# Tuning a minibinder for a glycerol operon antiterminator

The target is the glycerol uptake operon antiterminator regulatory protein from Bacillaceae.

Target sequence: MPKITNMVQSQVIASIKKEKDIEKAIKAEADITFLLTGNLINTKDYIDRLRHAGKKVFVHIDFIEGISNTPSAIQYIAQKWRPTGIITTKSNLIKYANEEGLLTIQRIFLIDHSGMKKGIDIAHKCKPHAIEVLPGLMPNIIDNLTKQTRLPIIAGGLISNKNEILQGLRAGALAISTGDPKLWNLGL

Starting binder sequence: DIMLELMELFESLEEKSPEDQEKVEAQAAEIVAKEKDPKKREELLASFKRLVKNYWGYKEKNQ

Modelled complex:
């Protein structure tokens, strides 16, 4: 999976949860951004602003209001919005996005340990470029994932300080995503 | 989608504290009530409750 691995210059990814934080992300050292806000009307503008600032933009389509779970929705995103890639929990959309040439991140919510094998099996079938795991604060979960798949692991969700970021990286995550702008300029 | 709603509830813990546990559990119960299989409902709720408890336990130890 060299495409995403080669893209990571900062091991902290800026997860943008509010429009007001777009400008903070543009000014930040984090070079990869996850866009977790928007709708059919405003998301292209958000993507364009981030791209014009030199950021790589992954749209978290589960959080974008108005997006249908269809191939044509993914075709529209790829052709009209032209993000760097997408993030989704919906493995069928990973397949469609791969066909459009987008980079793809499969998000997996691990409610308990028994779901890990199932989550990994789903990811291997849809062939994303990376996995984002939630919860990302449990280094033993990250370590277990890295032993069970060669897909790069991005840890995310509820990460609020530098020590938590370092623990996730030490456990084997390629990168850590955080919605806290105070963490977007750590120089890691 | 039940799992998406549970994921969003879990992410909301960033703005909550252990004192909110009863409210979070009530919200989780409302979400899993959409699952028609009673056994799956019970298992989902139990798993989510353990996840929340483990999360706050992790935060307490790793301050």
């Amino acid at each position: 999976m060299p495409k995403i691995t080669n893209m990571v210059q900062s091991q902290v990814i800026a997860s943008i949860k509010k429009e007001k934080d777009i400008e903070k992300a543009i000014k930040a050292e984090a070079d990869i951004t996850f866009l977790l806000t928007g709708n059919l009307i405003n998301t292209k503008d958000y993507i364009d602003r981030l791209r014009h600032a030199g950021k790589k933009v992954f749209v978290h389509i589960d959080f974008i209001e108005g997006i249908s779970n269809t191939p044509s929705a993914i075709q529209y995103i790829a052709q009209k919005w032209r993000p760097t890639g997408i993030i989704t929990t919906k493995s069928n959309l990973i397949k469609y996005a791969n066909e459009e040439g987008l980079l793809t991140i499969q998000r997996i919510f691990l409610i308990d340990h028994s779901g890990m094998k199932k989550g990994i099996d789903i990811a291997h079938k849809c062939k994303p470029h990376a996995i984002e795991v939630l919860p990302g604060l449990m280094p033993n979960i990250i370590d277990n994932l890295t032993k069970q798949t060669r897909l790069p692991i991005i840890a995310g969700g509820l990460i609020s300080n530098k020590n938590e970021i370092l623990q996730g990286l030490r456990a084997g995550a390629l990168a850590i995503s955080t919605g806290d702008p105070k963490l977007w300029n750590l120089g890691l | 989608d039940i799992m998406l709603e549970l994921m969003e509830l879990f992410e909301s813990l960033e703005e909550k504290s252990p004192e909110d546990q009863e409210k979070v559990e009530a919200q989780a119960a409302e979400i899993v009530a959409k699952e028609k299989d009673p056994k799956k409902r019970e298992e989902l709720l139990a798993s989510f409750k353990r996840l929340v408890k483990n999360y706050w336990g992790y935060k307490e130890k790793n301050q």

All structures and outcomes here are computed rather than measured, with each effect judged by comparing predicted interfaces.

## Design 1: L6W

Leu6, in the binder's first helix, only grazes target Phe109 and Ile111. Replacing it with tryptophan is predicted to be very harmful compared with the starting design. The binder can no longer be placed reliably, perhaps because the bulky ring crowds the edge of this hydrophobic patch.

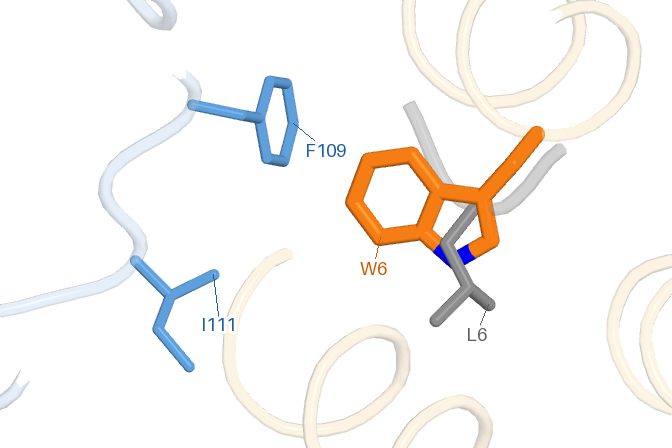
L6W beside target Phe109 and Ile111, with the old side chain gray, the new one orange and target residues blue. In every panel, a dashed line is a polar contact in that particular model; the text goes by what most predictions agree on, which may be fewer bonds.

## Design 2: M7N+L13V+S47L

In the starting binder, Met7 lies against target Thr89, Arg107, Phe109 and Leu134, and Leu13 brushes target Leu158. Ser47, in the third helix, meets target Ile111 and hydrogen-bonds to Asp112.

Together these mutations are predicted to be severely harmful, leaving the binding mode uncertain. Losing methionine's packing or serine's hydrogen bond could each contribute.

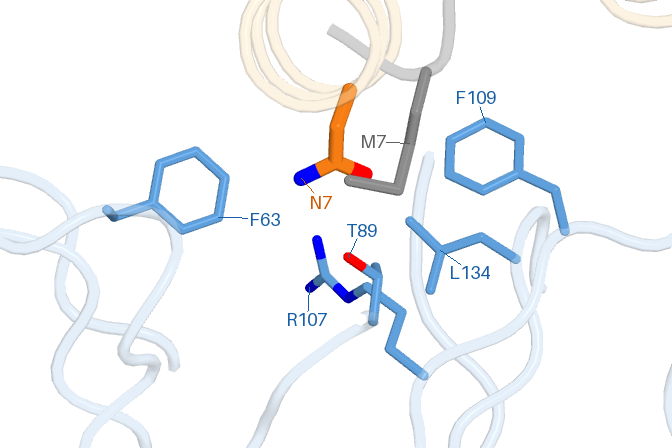
M7N among target Phe63, Thr89, Arg107, Phe109 and Leu134.

## Design 3: K39E

Binder Lys39, in the third helix, has no lasting contact with the target. Reversing its charge is predicted to be harmless, though no improvement, and is not kept. Glutamate also stays clear of the interface, which probably explains the tolerance. Elsewhere, binder Met7 gains contact with target Phe63.

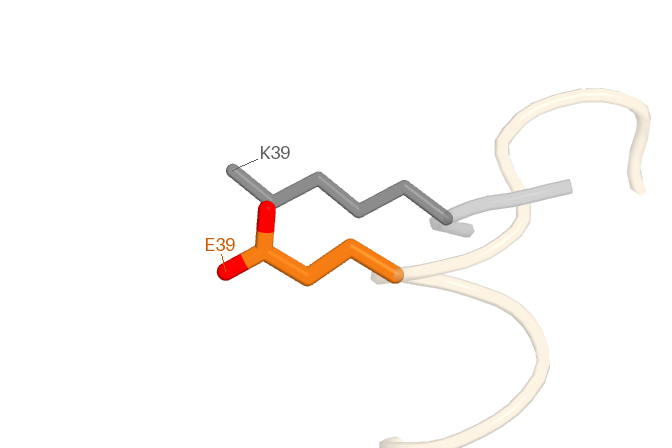
K39E, with no target residue near enough to draw.

## Design 4: L6P+L44M+Y58I

Binder Leu6 and Leu44 both skim target Ile111. Binder Tyr58 rests on target Leu137 and Pro139, hydrogen-bonding to the Leu137 backbone and to Gln167.

The predicted effect is very harmful, and no dependable complex emerges. Proline tends to break helices, and isoleucine lacks tyrosine's hydroxyl, but their effects cannot be separated here.

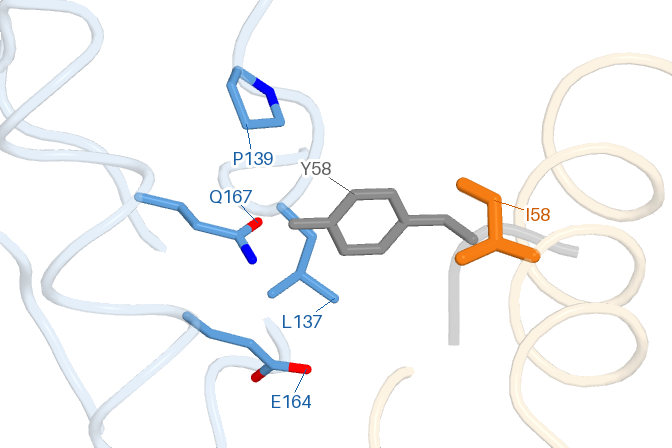
Y58I overlaid on the earlier design's pose, near target Leu137, Pro139, Glu164 and Gln167.

## Design 5: L6E

Binder Leu6, on the fringe of target Phe109 and Ile111, now becomes glutamate. This is predicted to be highly harmful, with the binder's placement unresolved. A charge probably suits this oily patch poorly. Given the tryptophan result, leucine may also support the binder's own fold.

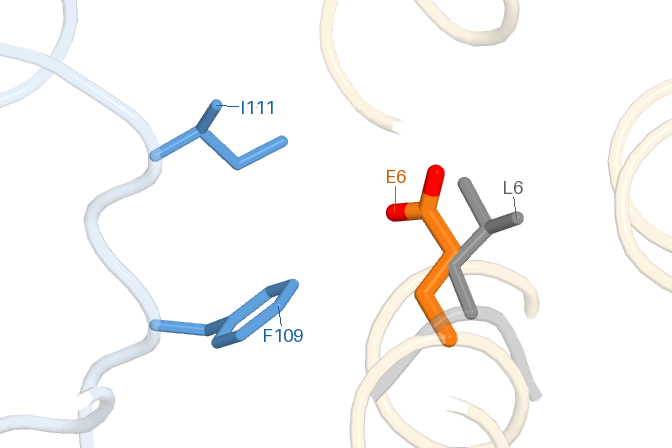
L6E beside target Phe109 and Ile111.

## Design 6: M3E+L13K+K59R

Binder Met3 covers target Phe109 and Ile111, while Leu13 lightly meets target Leu158. Binder Lys59, in the third helix, leans on target Leu137, hydrogen-bonds to Ser160 and the Leu158 backbone, and forms a salt bridge with Glu164.

The combination is predicted to be very harmful, and no reliable arrangement appears. Arginine preserves the positive charge, so the newly charged positions 3 and 13 are plausible culprits, though neither is tested alone.

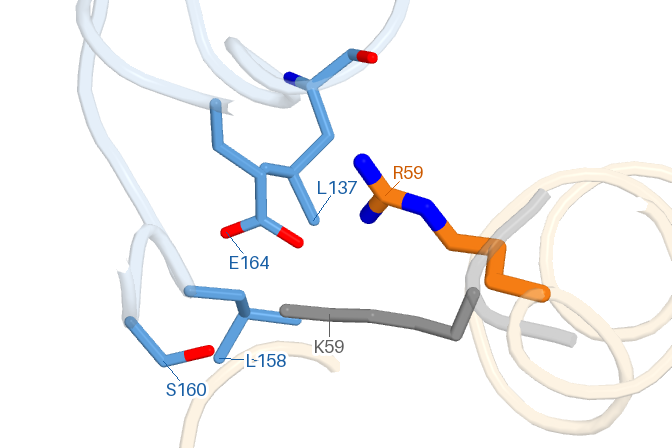
K59R overlaid on the earlier design's pose, near target Leu137, Leu158, Ser160 and Glu164.

## Design 7: E11D

Binder Glu11, in the first helix, pairs with target Arg107 and touches Leu134. Shortening it to aspartate is predicted to be harmful. The salt bridge survives but the Leu134 contact goes, suggesting that reach matters as well as charge.

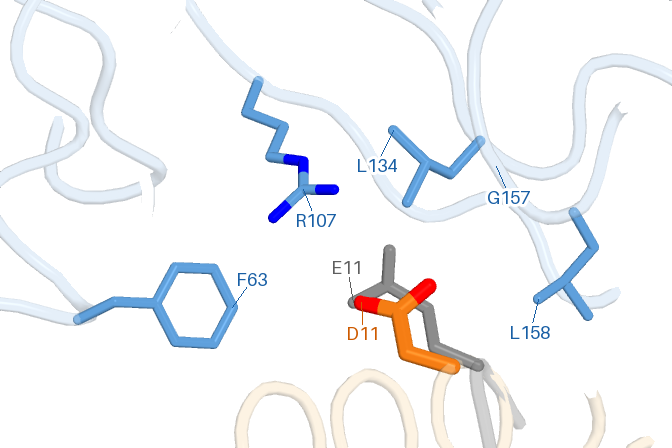
E11D near target Phe63, Arg107, Leu134 and Leu158.

## Design 8: M3A

Binder Met3, which sits against target Phe109 and Ile111, is trimmed to alanine. The prediction marks this as harmful. Alanine scarcely reaches Phe109, and binder Ser47 and Leu51 also lose their contact with target Ile111. The long side chain seems to help seat both helices on this patch.

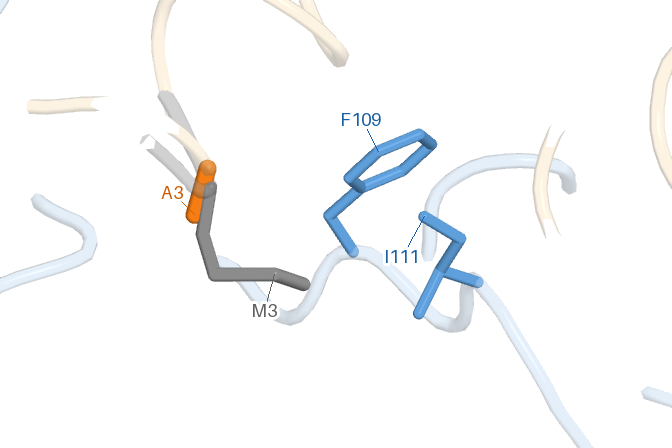
M3A beside target Phe109 and Ile111.

## Design 9: K59Q

Glutamine replaces binder Lys59, the partner of target Leu137, Leu158, Ser160 and Glu164. The swap is predicted to be harmful. Of those contacts, only the Ser160 hydrogen bond remains, and binder Phe48 and Leu51 slip off target Ile111. A shorter, neutral side chain cannot form the salt bridge, which probably helps anchor this helix.

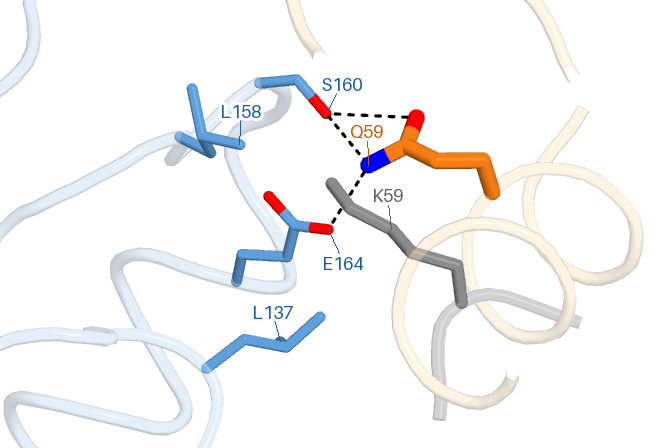
K59Q near target Leu137, Leu158, Ser160 and Glu164.

## Design 10: L4A+L44F+K59E

Binder Leu4 and Leu44 make glancing contact with target Asp62 and Ile111 respectively, while binder Lys59 pairs with target Glu164. Mutating all three is predicted to be severely harmful, and the docking becomes uncertain. Repulsion between the new glutamate and Glu164 is one likely contributor.

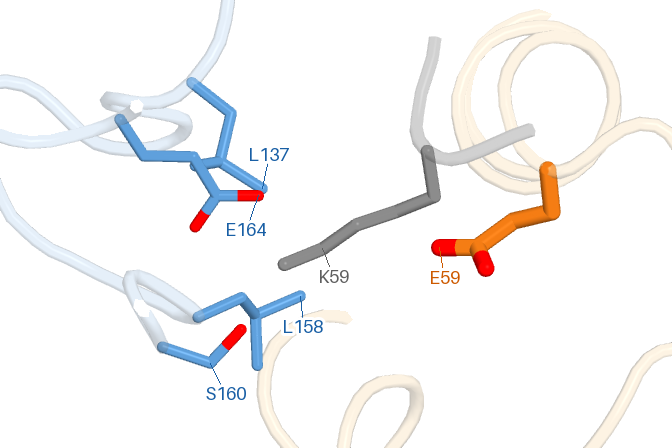
K59E overlaid on the earlier design's pose, near target Leu137, Leu158, Ser160 and Glu164.

## Design 11: E15D+D20E+A33S

The binder's Glu15 is in the first helix, Asp20 in a loop and Ala33 in the second helix. None touches the target consistently.

This set is predicted to be helpful and becomes the best design so far, so all three mutations carry forward. The new residues make no steady contacts either. Binder Met7 gains target Phe63, but that also happens without benefit in design 3, so the contacts do not explain the improvement.

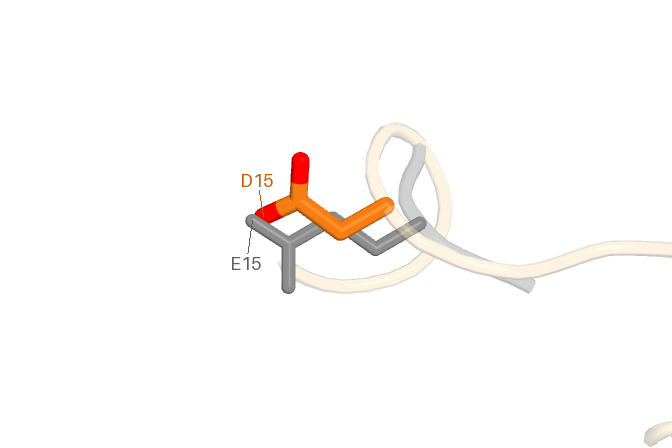
E15D, with no target residue near enough to draw.

## Design 12: E8K

Binder Glu8, in the first helix, rests against target Phe63. Switching it to lysine is predicted to be helpful, and the mutation joins the best design so far.

Lysine keeps that contact and adds a hydrogen bond to the backbone of target Asp62. Binder Glu11 gains target Phe63 and a salt bridge to Lys17, though it leaves Leu134, and some packing is lost elsewhere. A long, positive hydrogen-bond donor probably suits the surroundings of acidic Asp62 better than glutamate does.

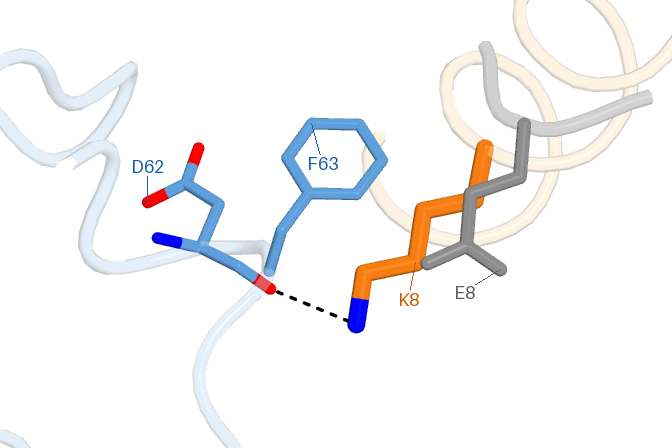
E8K beside target Asp62 and Phe63.

## Design 13: M7E

Binder Met7 now nestles among target Phe63, Thr89, Arg107, Phe109 and Leu134. Glutamate here is predicted to be harmful relative to design 12. It forms a salt bridge with Arg107 but gives up Phe63 and Thr89, and binder Lys8 loses its hydrogen bond. The ion pair apparently cannot repay the cost of placing a charge in a largely nonpolar pocket.

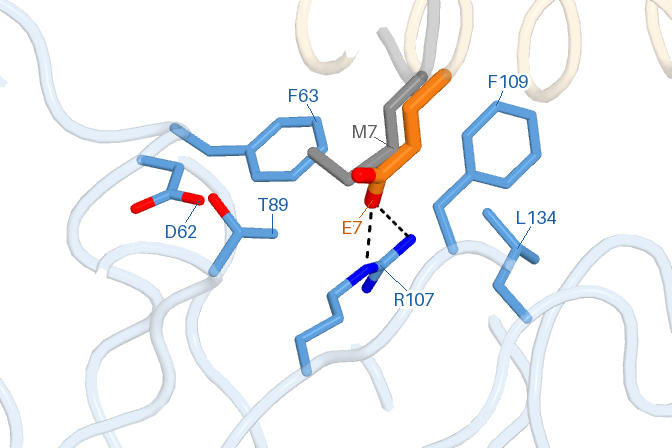
M7E among target Phe63, Thr89, Arg107, Phe109 and Leu134.

## Design 14: K8N+L13P+D15Q

In the best design so far, Lys8 engages target Asp62 and Phe63, Leu13 grazes target Leu158, and Asp15 now pairs with target Lys18.

These mutations are predicted to be very harmful. Asn8 keeps Phe63 without the hydrogen bond, Pro13 brushes target Lys17, and Gln15 trades the salt bridge for contact with target Leu158. Binder Glu14 also loses its bridge to Lys17. Both helix distortion by proline and the lost polar contacts may matter.

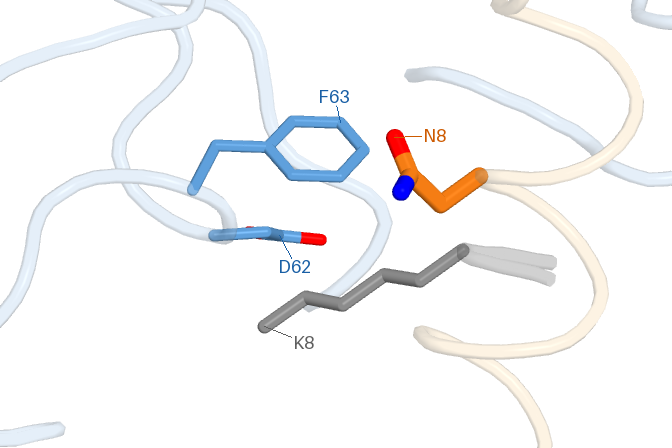
K8N beside target Asp62 and Phe63.

## Design 15: M3W+M7L+S47L

Binder Met3 and Met7 share the patch around target Phe109, and binder Ser47 hydrogen-bonds to target Asp112. A strongly harmful effect is predicted, with no trustworthy placement of the binder. All the replacements are hydrophobic, so shape, flexibility or the missing hydroxyl may count for more than oiliness alone.

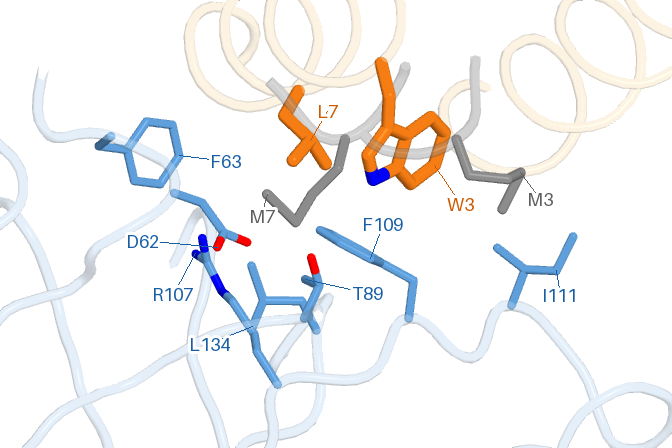
M7L and M3W near target Phe63, Arg107, Phe109, Ile111 and Leu134.

## Design 16: F48T

Binder Phe48, in the third helix, presses against target Ile111. Threonine in its place is predicted to be very harmful. It still touches Ile111, and contacts are even gained elsewhere, so the interface offers no clear explanation. The aromatic ring may brace the binder's core, and threonine is also less favorable in helices.

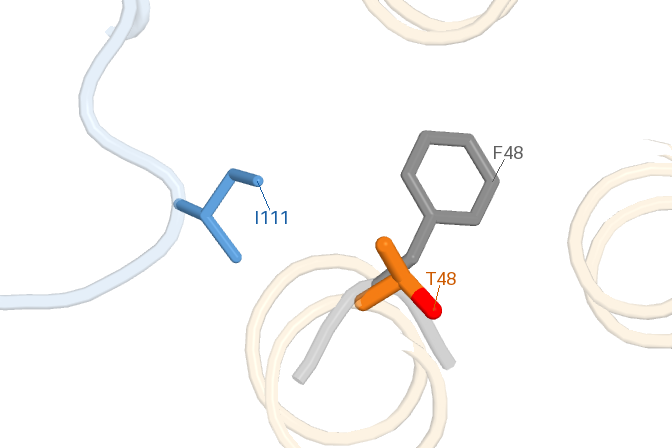
F48T beside target Ile111.

## Design 17: F48A+L51Q+K59I

Along the binder's third helix, Phe48 meets target Ile111, Leu51 covers target Phe109 and Pro135, and Lys59 bonds with target Leu158, Ser160 and Glu164.

The trio is predicted to be highly harmful. Ala48 hardly reaches Ile111, Gln51 keeps Pro135 but swaps Phe109 for a hydrogen bond to the backbone of target Leu110, and Ile59 loses the polar contacts. Binder Phe10 also leaves target Leu134 and Leu158. Several losses probably add up.

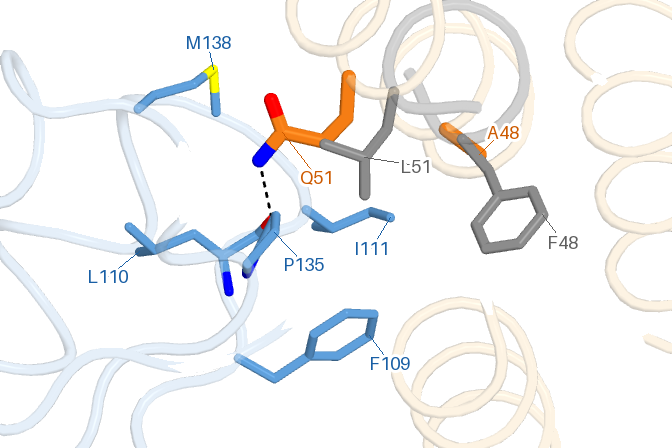
L51Q and F48A near target Phe109, Leu110, Ile111, Pro135 and Met138.

## Design 18: N54E

Binder Asn54, in the third helix, just reaches target Met138. Glutamate is predicted to be harmless but brings no gain, so it is not adopted. It only skims target His113 and Met138, while binder Tyr58 exchanges target Glu164 for Met138 and Pro139. This rim position is probably exposed enough to accept a charge.

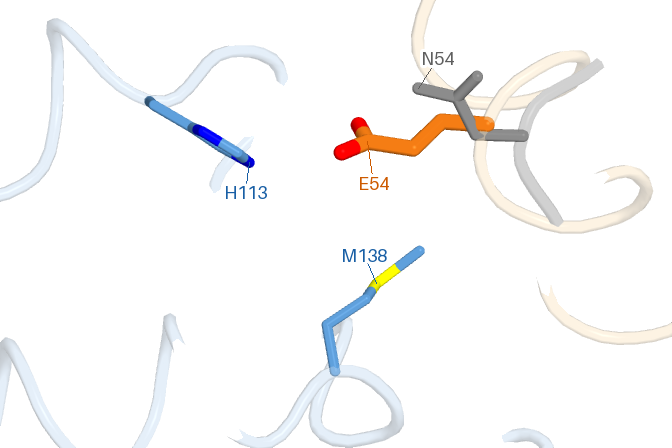
N54E beside target His113 and Met138.

## What this target wants from a binder

The best design overall is design 12, carrying E8K+E15D+D20E+A33S. It is predicted to be far better than the start, with a confidently modelled interface.

Final binder sequence: DIMLELMKLFESLEDKSPEEQEKVEAQAAEIVSKEKDPKKREELLASFKRLVKNYWGYKEKNQ

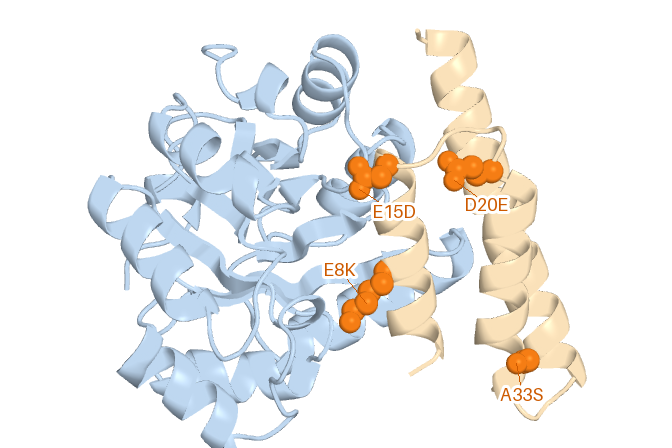
The final complex, with the target pale blue, the binder pale orange and side chains that differ from the start as orange spheres.

The predictions favor a hydrophobic center covering target Phe109, Ile111, Leu134 and Pro135. The binder supplies it with flexible Met3 and Met7, aromatic Phe10 and Phe48, and Leu51, while Tyr55 and Tyr58 extend it over target Leu137. Single mutations support the choices at 3, 7 and 48, and the others rest mainly on modelled contacts.

Around that center, the predictions favor long, charged binder side chains: Lys8 by target Asp62, Glu11 between target Lys17 and Arg107, and Lys59 by target Ser160 and Glu164. Binder Glu14, Asp15 and Ser47 add polar links to target Lys17, Lys18 and Asp112 respectively.

The predictions argue against shrinking binder positions 3, 11 or 48, placing an acid at 7, removing the charge at 59, or putting tryptophan or glutamate at 6. Proline in the first helix also looks risky, although it appears only in combinations. As binder Leu6 suggests, a residue can matter greatly while making little contact with the target.